The starting design is a nanobody that lays its CDR3 loop along a strand and across neighbouring helices of its target, coenzyme PQQ synthesis protein D (PqqD) from Eubacteriales. Every structure here, and every gain, loss or tie in binding, is a computed estimate rather than a measurement.

Target sequence: MREAKYKMFYAAGNYWIMSCDSSDEQYMTPIIINETGAVIWKYLSECNSLNETAQRLSDFYGITIEDAKADVSLFTDSLRKYGIKYI

Starting nanobody: QVQLQESGGGLVQAGGSLRLSCAASGNISGIVFTGWYRQAPGKERELVAGITSGGITEYADSVKGRFTISRDNAKNTVYLQMNSLKPEDTAVYYCAVIKSIDGSPFLFTEYWGQGTQVTVSS

A model of the two together, with the target as the first chain:
Amino acid sequence: MREAKYKMFYAAGNYWIMSCDSSDEQYMTPIIINETGAVIWKYLSECNSLNETAQRLSDFYGITIEDAKADVSLFTDSLRKYGIKYI
Amino acid sequence: QVQLQESGGGLVQAGGSLRLSCAASGNISGIVFTGWYRQAPGKERELVAGITSGGITEYADSVKGRFTISRDNAKNTVYLQMNSLKPEDTAVYYCAVIKSIDGSPFLFTEYWGQGTQVTVSS
């Protein structure tokens, strides 16, 4: 099983997500993420749950856990709508 | 999808002026940044001037004081007024936009025009 289908990298002043898989079925044009999205992406990759991700985001930005959960949910929903099956 | 059409390029003598236009059409909601980029033969593409949806502008040091970026929201068109042109400004000029994906506050994509040639003779 492949470890990850997508990677994030920083280039030309932006964060980007691109496919790791060279298969034509998974090809996508790289997309840009803003800084907050990049932080959420990093925590998603490091944490074992969405609740843990939200807690780390809450701590990092000094926002409520409710707001952090909403941001994580919006981010993951955005990825799914675009076709990025991160989880 | 967004389509960008550049126009206004051409041949001009050093010291002259040109105005480039970038007309956007299609699904243009959610554009947060429009930039003019240029690429001379054998060189990397570089940002020349940019304007945010909030009207914040930025310029490469090499064009400050000579180039002006502006936006006409009614026409969905971004302009680059290029004055005091120099031979080193010779390049293909590209318009590009950064647009949010489905209104996301986190995810964006970019769209590029086909480019317009600017040639400044000495």
């Amino acid at each position: 099983m492949r470890e990850a289908k997508y990677k994030m990298f920083y280039a030309a002043g932006n964060y980007w997500i691109m496919s790791c898989d060279s298969s034509d079925e998974q090809y996508m044009t790289p997309i840009i993420i803003n800084e907050t999205g990049a932080v959420i992406w990093k925590y998603l990759s490091e944490c074992n749950s969405l609740n843990e991700t939200a807690q780390r985001l809450s701590d990092f930005y000094g926002i409520t856990i409710e707001d952090a959960k909403a941001d994580v949910s919006l981010f993951t929903d955005s990825l799914r709508k675009y076709g990025i099956k991160y989880i | 999808q967004v389509q960008l059409q550049e126009s206004g390029g051409g041949l001009v003598q050093a010291g002259g002026s040109l105005r480039l236009s970038c007309a956007a059409s299609g699904n243009i909601s959610g554009i947060v940044f429009t930039g003019w980029y240029r690429q001379a033969p054998g060189k990397e593409r570089e940002l020349v001037a940019g304007i945010t949806s909030g009207g914040i502008t930025e310029y490469a040091d090499s064009v400050k004081g000579r180039f002006t970026i502006s936006r006409d929201n009614a026409k969905n068109t971004v302009y680059l007024q290029m004055n005091s042109l120099k031979p080193e400004d010779t390049a293909v000029y590209y318009c590009a936009v950064i647009k949010s994906i489905d209104g996301s506050p986190f995810l964006f994509t970019e769209y590029w025009g086909q480019g317009t040639q600017v040639t400044v003779s000495s």

Numbering runs sequentially along each chain, without an antibody scheme. The binder's Phe106 and Phe108 make backbone-to-backbone hydrogen bonds with target Asn34 and Ile32, respectively. Between them, Leu107 points toward target Ile31, Phe75, Ser78 and Leu79. The binder's Ile98, Ile101, Ser104, Pro105 and Glu110 make the surrounding contacts.

The first variant, Leu107→Met, is predicted to impair binding. The binder's leucine fills the largely nonpolar hollow between target Ile31, Phe75 and Leu79, and with methionine the complex cannot be placed reliably. Methionine is also hydrophobic, but longer, unbranched and more flexible, so shape probably matters here. The starting sequence remains the working design.

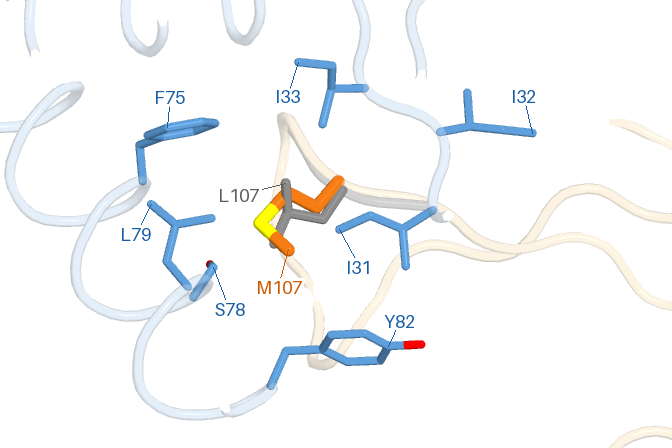
Leu107→Met near target Ile31, Phe75 and Leu79, with the old side chain gray, the new one orange and target residues blue. Throughout, dashed lines are the polar contacts of just the one model drawn; a bond that most other predictions lack is treated as absent in the text.

Combining Ile101→Lys with Phe106→Pro gives a much poorer predicted binder, with no dependable placement. Ile101 lay against target Ile31 and Tyr82, and Phe106 against Thr36, Gly37, Ile40, Asp71, Leu74 and Phe75. Proline lacks both the aromatic ring and a backbone NH, while lysine brings charge to a nonpolar contact. Either could be responsible.

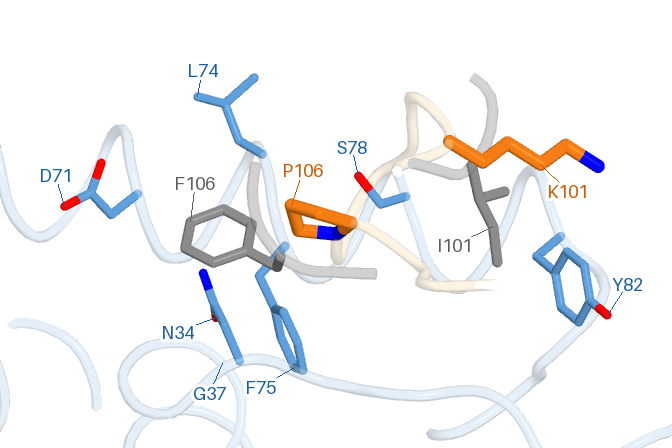
Ile101→Lys and Phe106→Pro, overlaid on the earlier pose, with target Asn34, Phe75 and Tyr82.

Ile28→Thr together with Glu110→Gln is predicted to improve binding. Position 28, in CDR1, has no lasting contact with the target before or after. Glu110 rested on target Trp16, whereas the glutamine only grazes Trp16 and Ile32. Removing a charge beside these hydrophobic residues may help, but the contacts do not explain the gain. Both substitutions enter the working design.

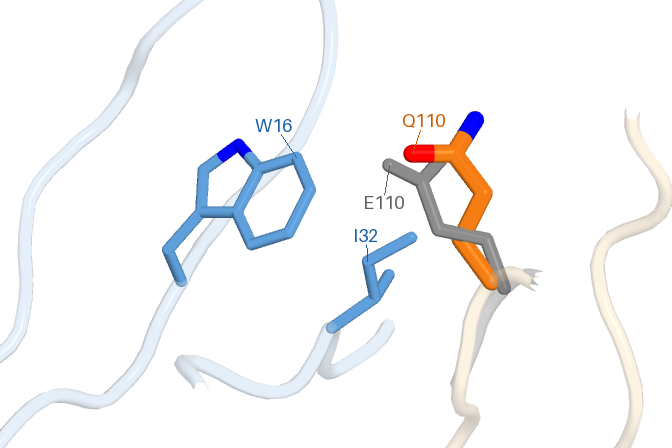
Glu110→Gln beside target Trp16 and Ile32.

With Ile98→Lys and Ser104→Tyr, predicted binding is severely impaired, and the pose becomes uncertain. The binder's Ile98 made a hydrophobic contact with target Ile32, an unpromising neighbour for a charged amine. Ser104 hydrogen-bonded to target Ser78, which a much longer tyrosine is unlikely to do in the same way. This pair alone cannot apportion the loss.

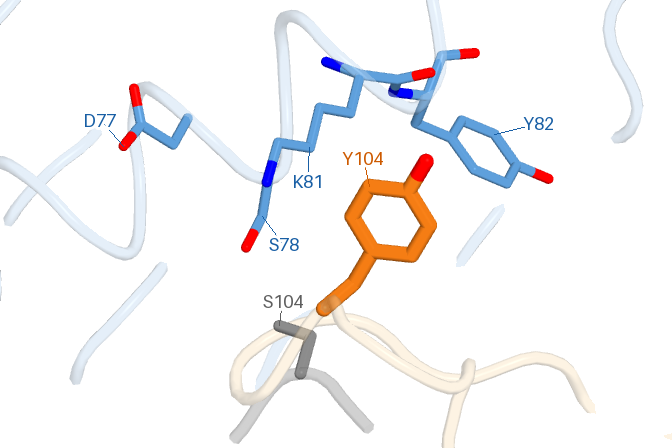
Ser104→Tyr near target Ser78, Lys81 and Tyr82.

Next, Ile98→Val with Phe108→Tyr makes a far poorer predicted binder, without a trustworthy docking arrangement. Both original side chains lean on target Ile32, and Phe108 also meets Asn34. Losing a carbon from one and adding a hydroxyl to the other are modest changes, so this patch may be closely fitted, though either change might account for the result.

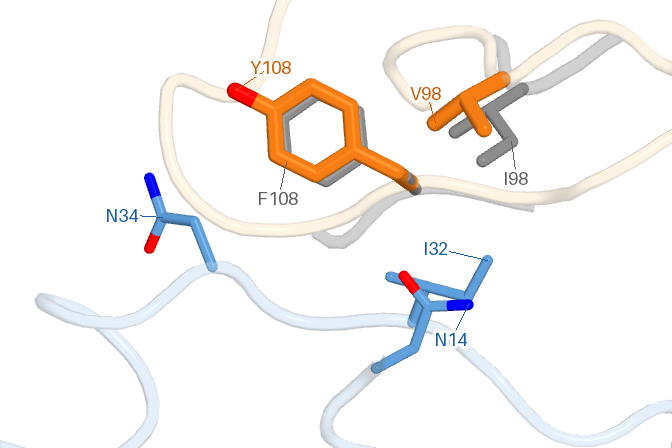
Ile98→Val and Phe108→Tyr around target Asn14, Ile32 and Asn34.

Leu107→Thr is predicted to impair binding heavily. In the working design the leucine reaches target Ile31, Ile33, Phe75, Ser78 and Leu79, while the threonine variant finds no convincing position. A shorter side chain would probably leave this hollow underfilled and put a hydroxyl among nonpolar groups.

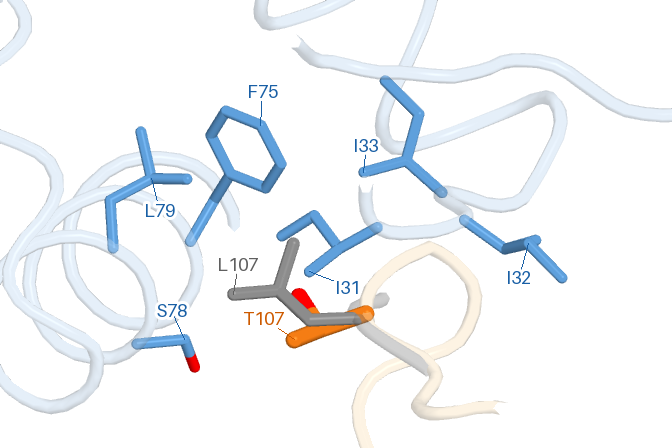
Leu107→Thr, overlaid on the earlier pose, with target Ile31, Ile33, Phe75 and Leu79.

The pair Ile56→Ser and Thr109→Gln yields a better predicted binder. Neither residue at position 56, in CDR2, touches the target consistently. Thr109 brushed target Ile31, and the longer glutamine brushes Thr29 and Tyr82 instead. Such faint contacts neither account for the improvement nor show which substitution supplies it. Both are carried forward.

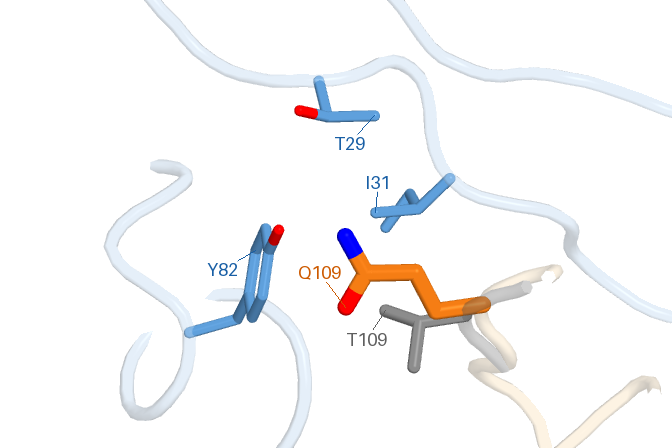
Thr109→Gln near target Thr29, Ile31 and Tyr82.

Ser104→Gly plus Phe106→Lys is predicted to impair binding greatly, leaving the interface unresolved. Glycine has no hydroxyl to offer target Ser78 and may loosen the loop. Lysine replaces the ring that sat among target Thr36, Ile40, Leu74 and Phe75 with a flexible, charged chain. That looks costly, although the two effects are not separated.

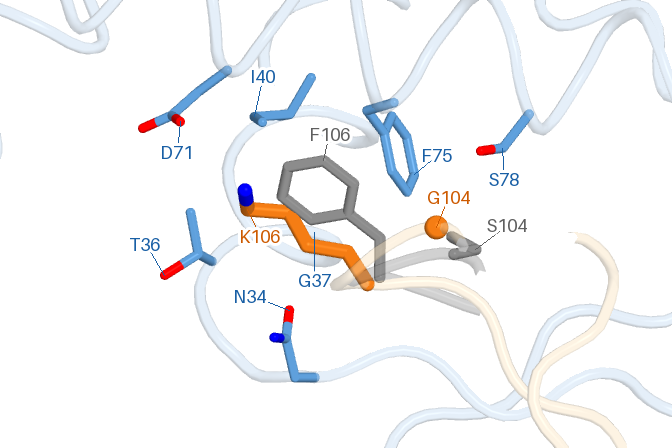
Ser104→Gly and Phe106→Lys with target Thr36, Ile40, Phe75 and Ser78.

A much poorer predicted binder results from Phe108→Gly with Gln109→Phe, and no reliable pose emerges. Phe108 covered target Ile32 and Asn34, while Gln109 only skimmed Thr29 and Tyr82. In effect the ring moves one residue along, but neighbouring side chains in an extended segment point opposite ways, so it probably cannot cover the vacated surface.

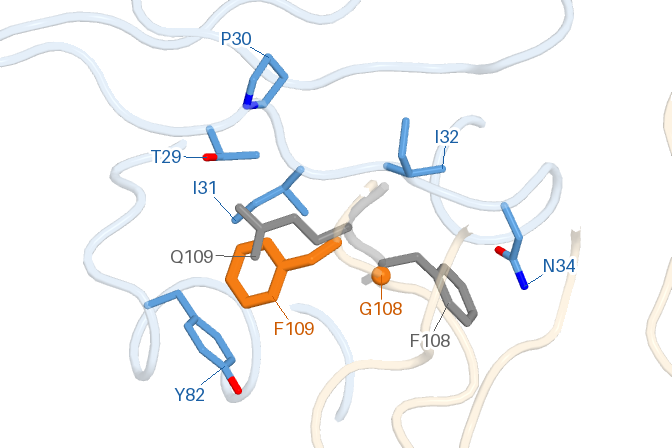
Phe108→Gly and Gln109→Phe along target Thr29, Ile31, Ile32 and Asn34.

Phe108→Asn, on its own, is predicted to impair binding sharply, and the complex is again ill defined. Asparagine could in principle keep the backbone hydrogen bond to target Ile32, but it offers a small polar amide in place of a broad nonpolar face. The ring's contact with target Ile32 and Asn34 therefore seems important in its own right.

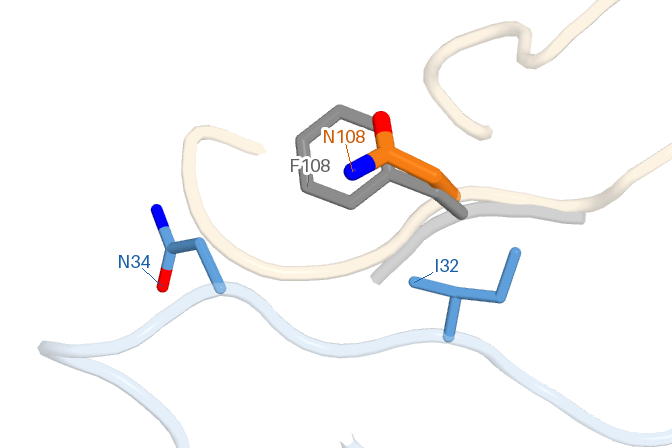
Phe108→Asn beside target Ile32 and Asn34.

Ser104→Tyr with Gln110→Ile leaves predicted binding about unchanged. The tyrosine trades serine's hydrogen bond for contact with target Ser78, Lys81 and Tyr82, and the isoleucine adds Ile32 to glutamine's contact with Trp16. Elsewhere, the binder's framework Tyr37 meets target Ala12, and Leu107 gains Tyr82. However, Ile101 loses target Ile31, and Pro105 leaves Leu74 and switches its backbone hydrogen bond from Asn34 to Ser78.

Gains and losses apparently cancel, and the working design stays as it is. Since Tyr104 can be accommodated here, Lys98 becomes the likelier cause of the earlier loss, although the surrounding sequences differ.

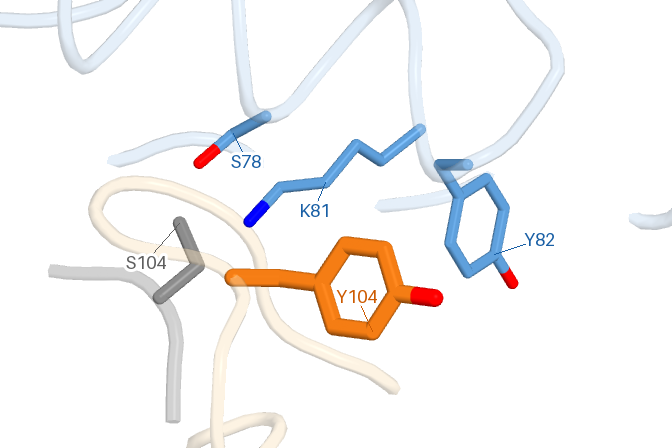
Ser104→Tyr with target Ser78, Lys81 and Tyr82.

Leu107→Ala combined with Phe108→Tyr is a far poorer predicted binder, and its placement is unclear. Alanine's methyl cannot reach across target Ile31, Ile33 and Leu79 as leucine did. Given the other results at position 107, that could be enough, so this says little about the hydroxyl added near target Ile32 and Asn34.

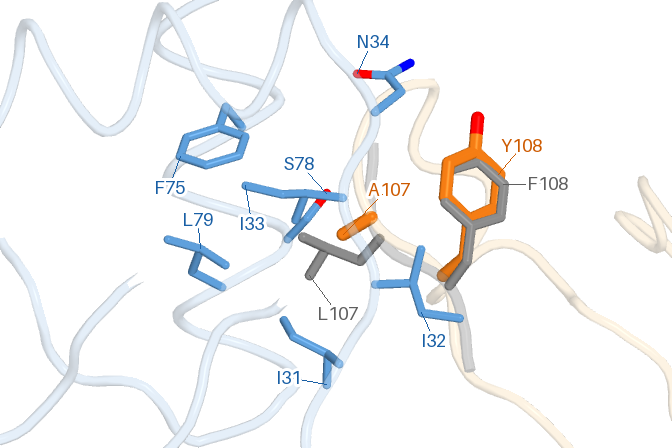
Leu107→Ala and Phe108→Tyr with target Ile31, Ile32, Asn34 and Leu79.

Together, Ser104→Thr and Phe106→Arg are predicted to impair binding severely, with no settled interface. Threonine retains a hydroxyl that might still reach target Ser78. Arginine is the more drastic change, bringing a charged guanidinium to the site lined by target Ile40, Leu74 and Phe75, and is the stronger suspect.

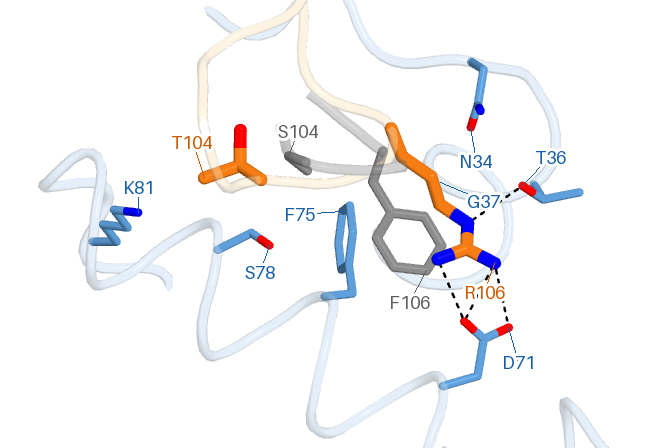
Ser104→Thr and Phe106→Arg near target Asp71, Phe75 and Ser78.

Leu107→Ser also makes a much poorer predicted binder, one that cannot be docked with any certainty. Serine is too short to replace leucine's contacts with target Ile31, Ile33 and Leu79. Target Ser78 is a conceivable partner for its hydroxyl, but the hollow appears to need nonpolar bulk of the right shape.

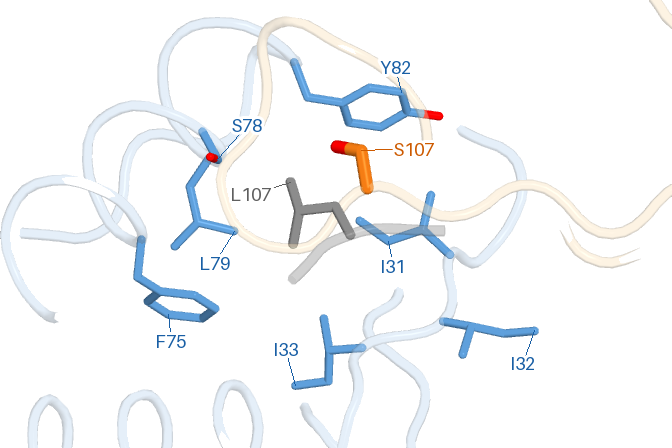
Leu107→Ser, overlaid on the earlier pose, with target Ile31, Ile33, Ser78 and Leu79.

For Ser104→Arg with Phe108→Tyr, predicted binding is greatly impaired and the pose is indeterminate. Arginine replaces the hydrogen-bonding partner of target Ser78 and brings positive charge near target Lys81, which may repel it. Tyr108, at the contact with target Ile32 and Asn34, has now accompanied large losses with different partners. That casts suspicion on it without isolating it.

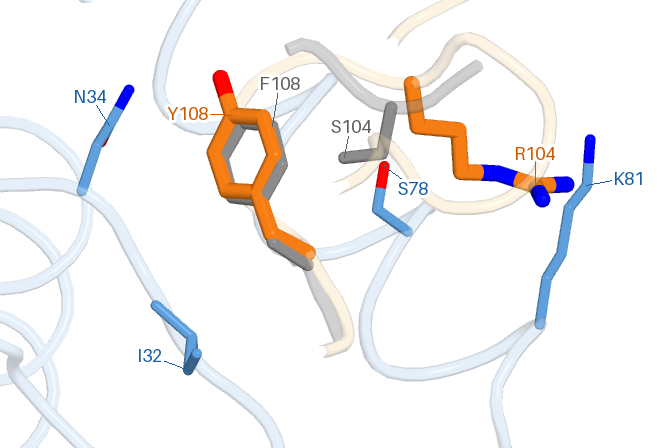
Ser104→Arg and Phe108→Tyr with target Ile32, Asn34, Ser78 and Lys81.

Pro105→Leu and Leu107→Asn give a far poorer predicted binder, lacking a credible bound arrangement. Pro105 touched target Leu74 and hydrogen-bonded through its backbone to Asn34, and its ring probably braces the turn. Asparagine roughly resembles leucine in outline, but would bury an amide against target Ile31, Ile33 and Leu79. Either change could explain the loss.

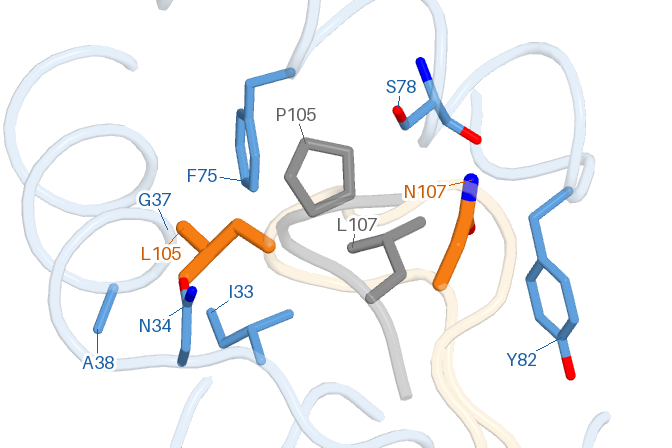
Pro105→Leu and Leu107→Asn, overlaid on the earlier pose, with target Ile33, Asn34 and Phe75.

The single substitution Ile101→Trp is predicted to improve binding. Tryptophan keeps isoleucine's contacts with target Ile31 and Tyr82 and extends to Lys81, plausibly because its broad indole can lie against both an aromatic ring and lysine's hydrocarbon stem. Nearby, the binder's Asp102 forms a salt bridge with target Lys81, Leu107 regains Phe75, and Gln109 settles against Ile31. The hydrogen bond from Ser104 to target Ser78 disappears, so it seems dispensable. Trp101 joins the working design.

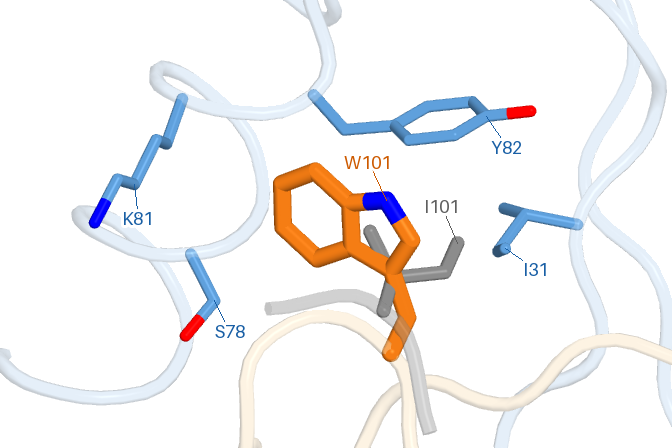
Ile101→Trp with target Ile31, Lys81 and Tyr82.

Phe106→Arg alone is predicted to impair binding drastically, and no well-supported pose remains. The phenylalanine sat among target Thr36, Ile40, Asp71, Leu74 and Phe75. Although Asp71 might seem an inviting partner for arginine, the site appears to depend on a nonpolar ring, consistent with the earlier variants carrying proline, lysine or arginine here.

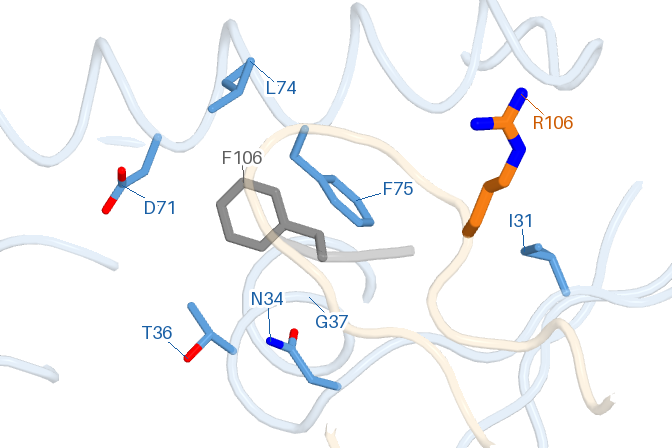
Phe106→Arg, overlaid on the earlier pose, with target Thr36, Asp71, Leu74 and Phe75.

The best design overall carries Ile28→Thr, Ile56→Ser, Ile101→Trp, Thr109→Gln and Glu110→Gln. It is a much better predicted binder than the start, though its interface is modelled with only moderate confidence.

Final nanobody: QVQLQESGGGLVQAGGSLRLSCAASGNTSGIVFTGWYRQAPGKERELVAGITSGGSTEYADSVKGRFTISRDNAKNTVYLQMNSLKPEDTAVYYCAVIKSWDGSPFLFQQYWGQGTQVTVSS

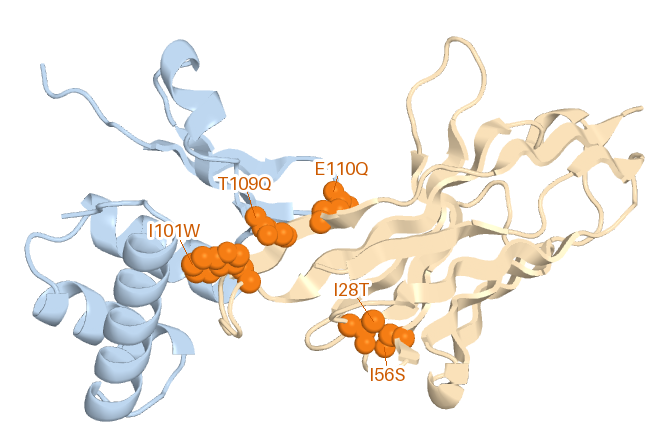
The final complex, with the target pale blue, the binder pale orange and side chains that differ from the start as orange spheres.

For this target, the predictions favor a loop that hydrogen-bonds through its backbone to target Ile32 and Asn34 and presents Phe106, Leu107 and Phe108 as its core. Position 106 suits an aromatic ring against target Ile40, Leu74 and Phe75. Position 107 suits leucine in the hollow between target Ile31, Ile33, Phe75 and Leu79, where even methionine falls short. Position 108 suits phenylalanine over target Ile32 and Asn34. Beside this core, they favor a large aromatic at 101 reaching target Lys81 and Tyr82, with Asp102 available to pair with that lysine.

The binder's positions 104 and 110 appear more forgiving, while the polar residues adopted at 28, 56, 109 and 110 were favored only in pairs. The predictions argue against charge at 106 and small or polar side chains at 107 and 108. On less direct evidence, they also favor leaving Ile98 and Pro105 alone and avoiding tyrosine at 108.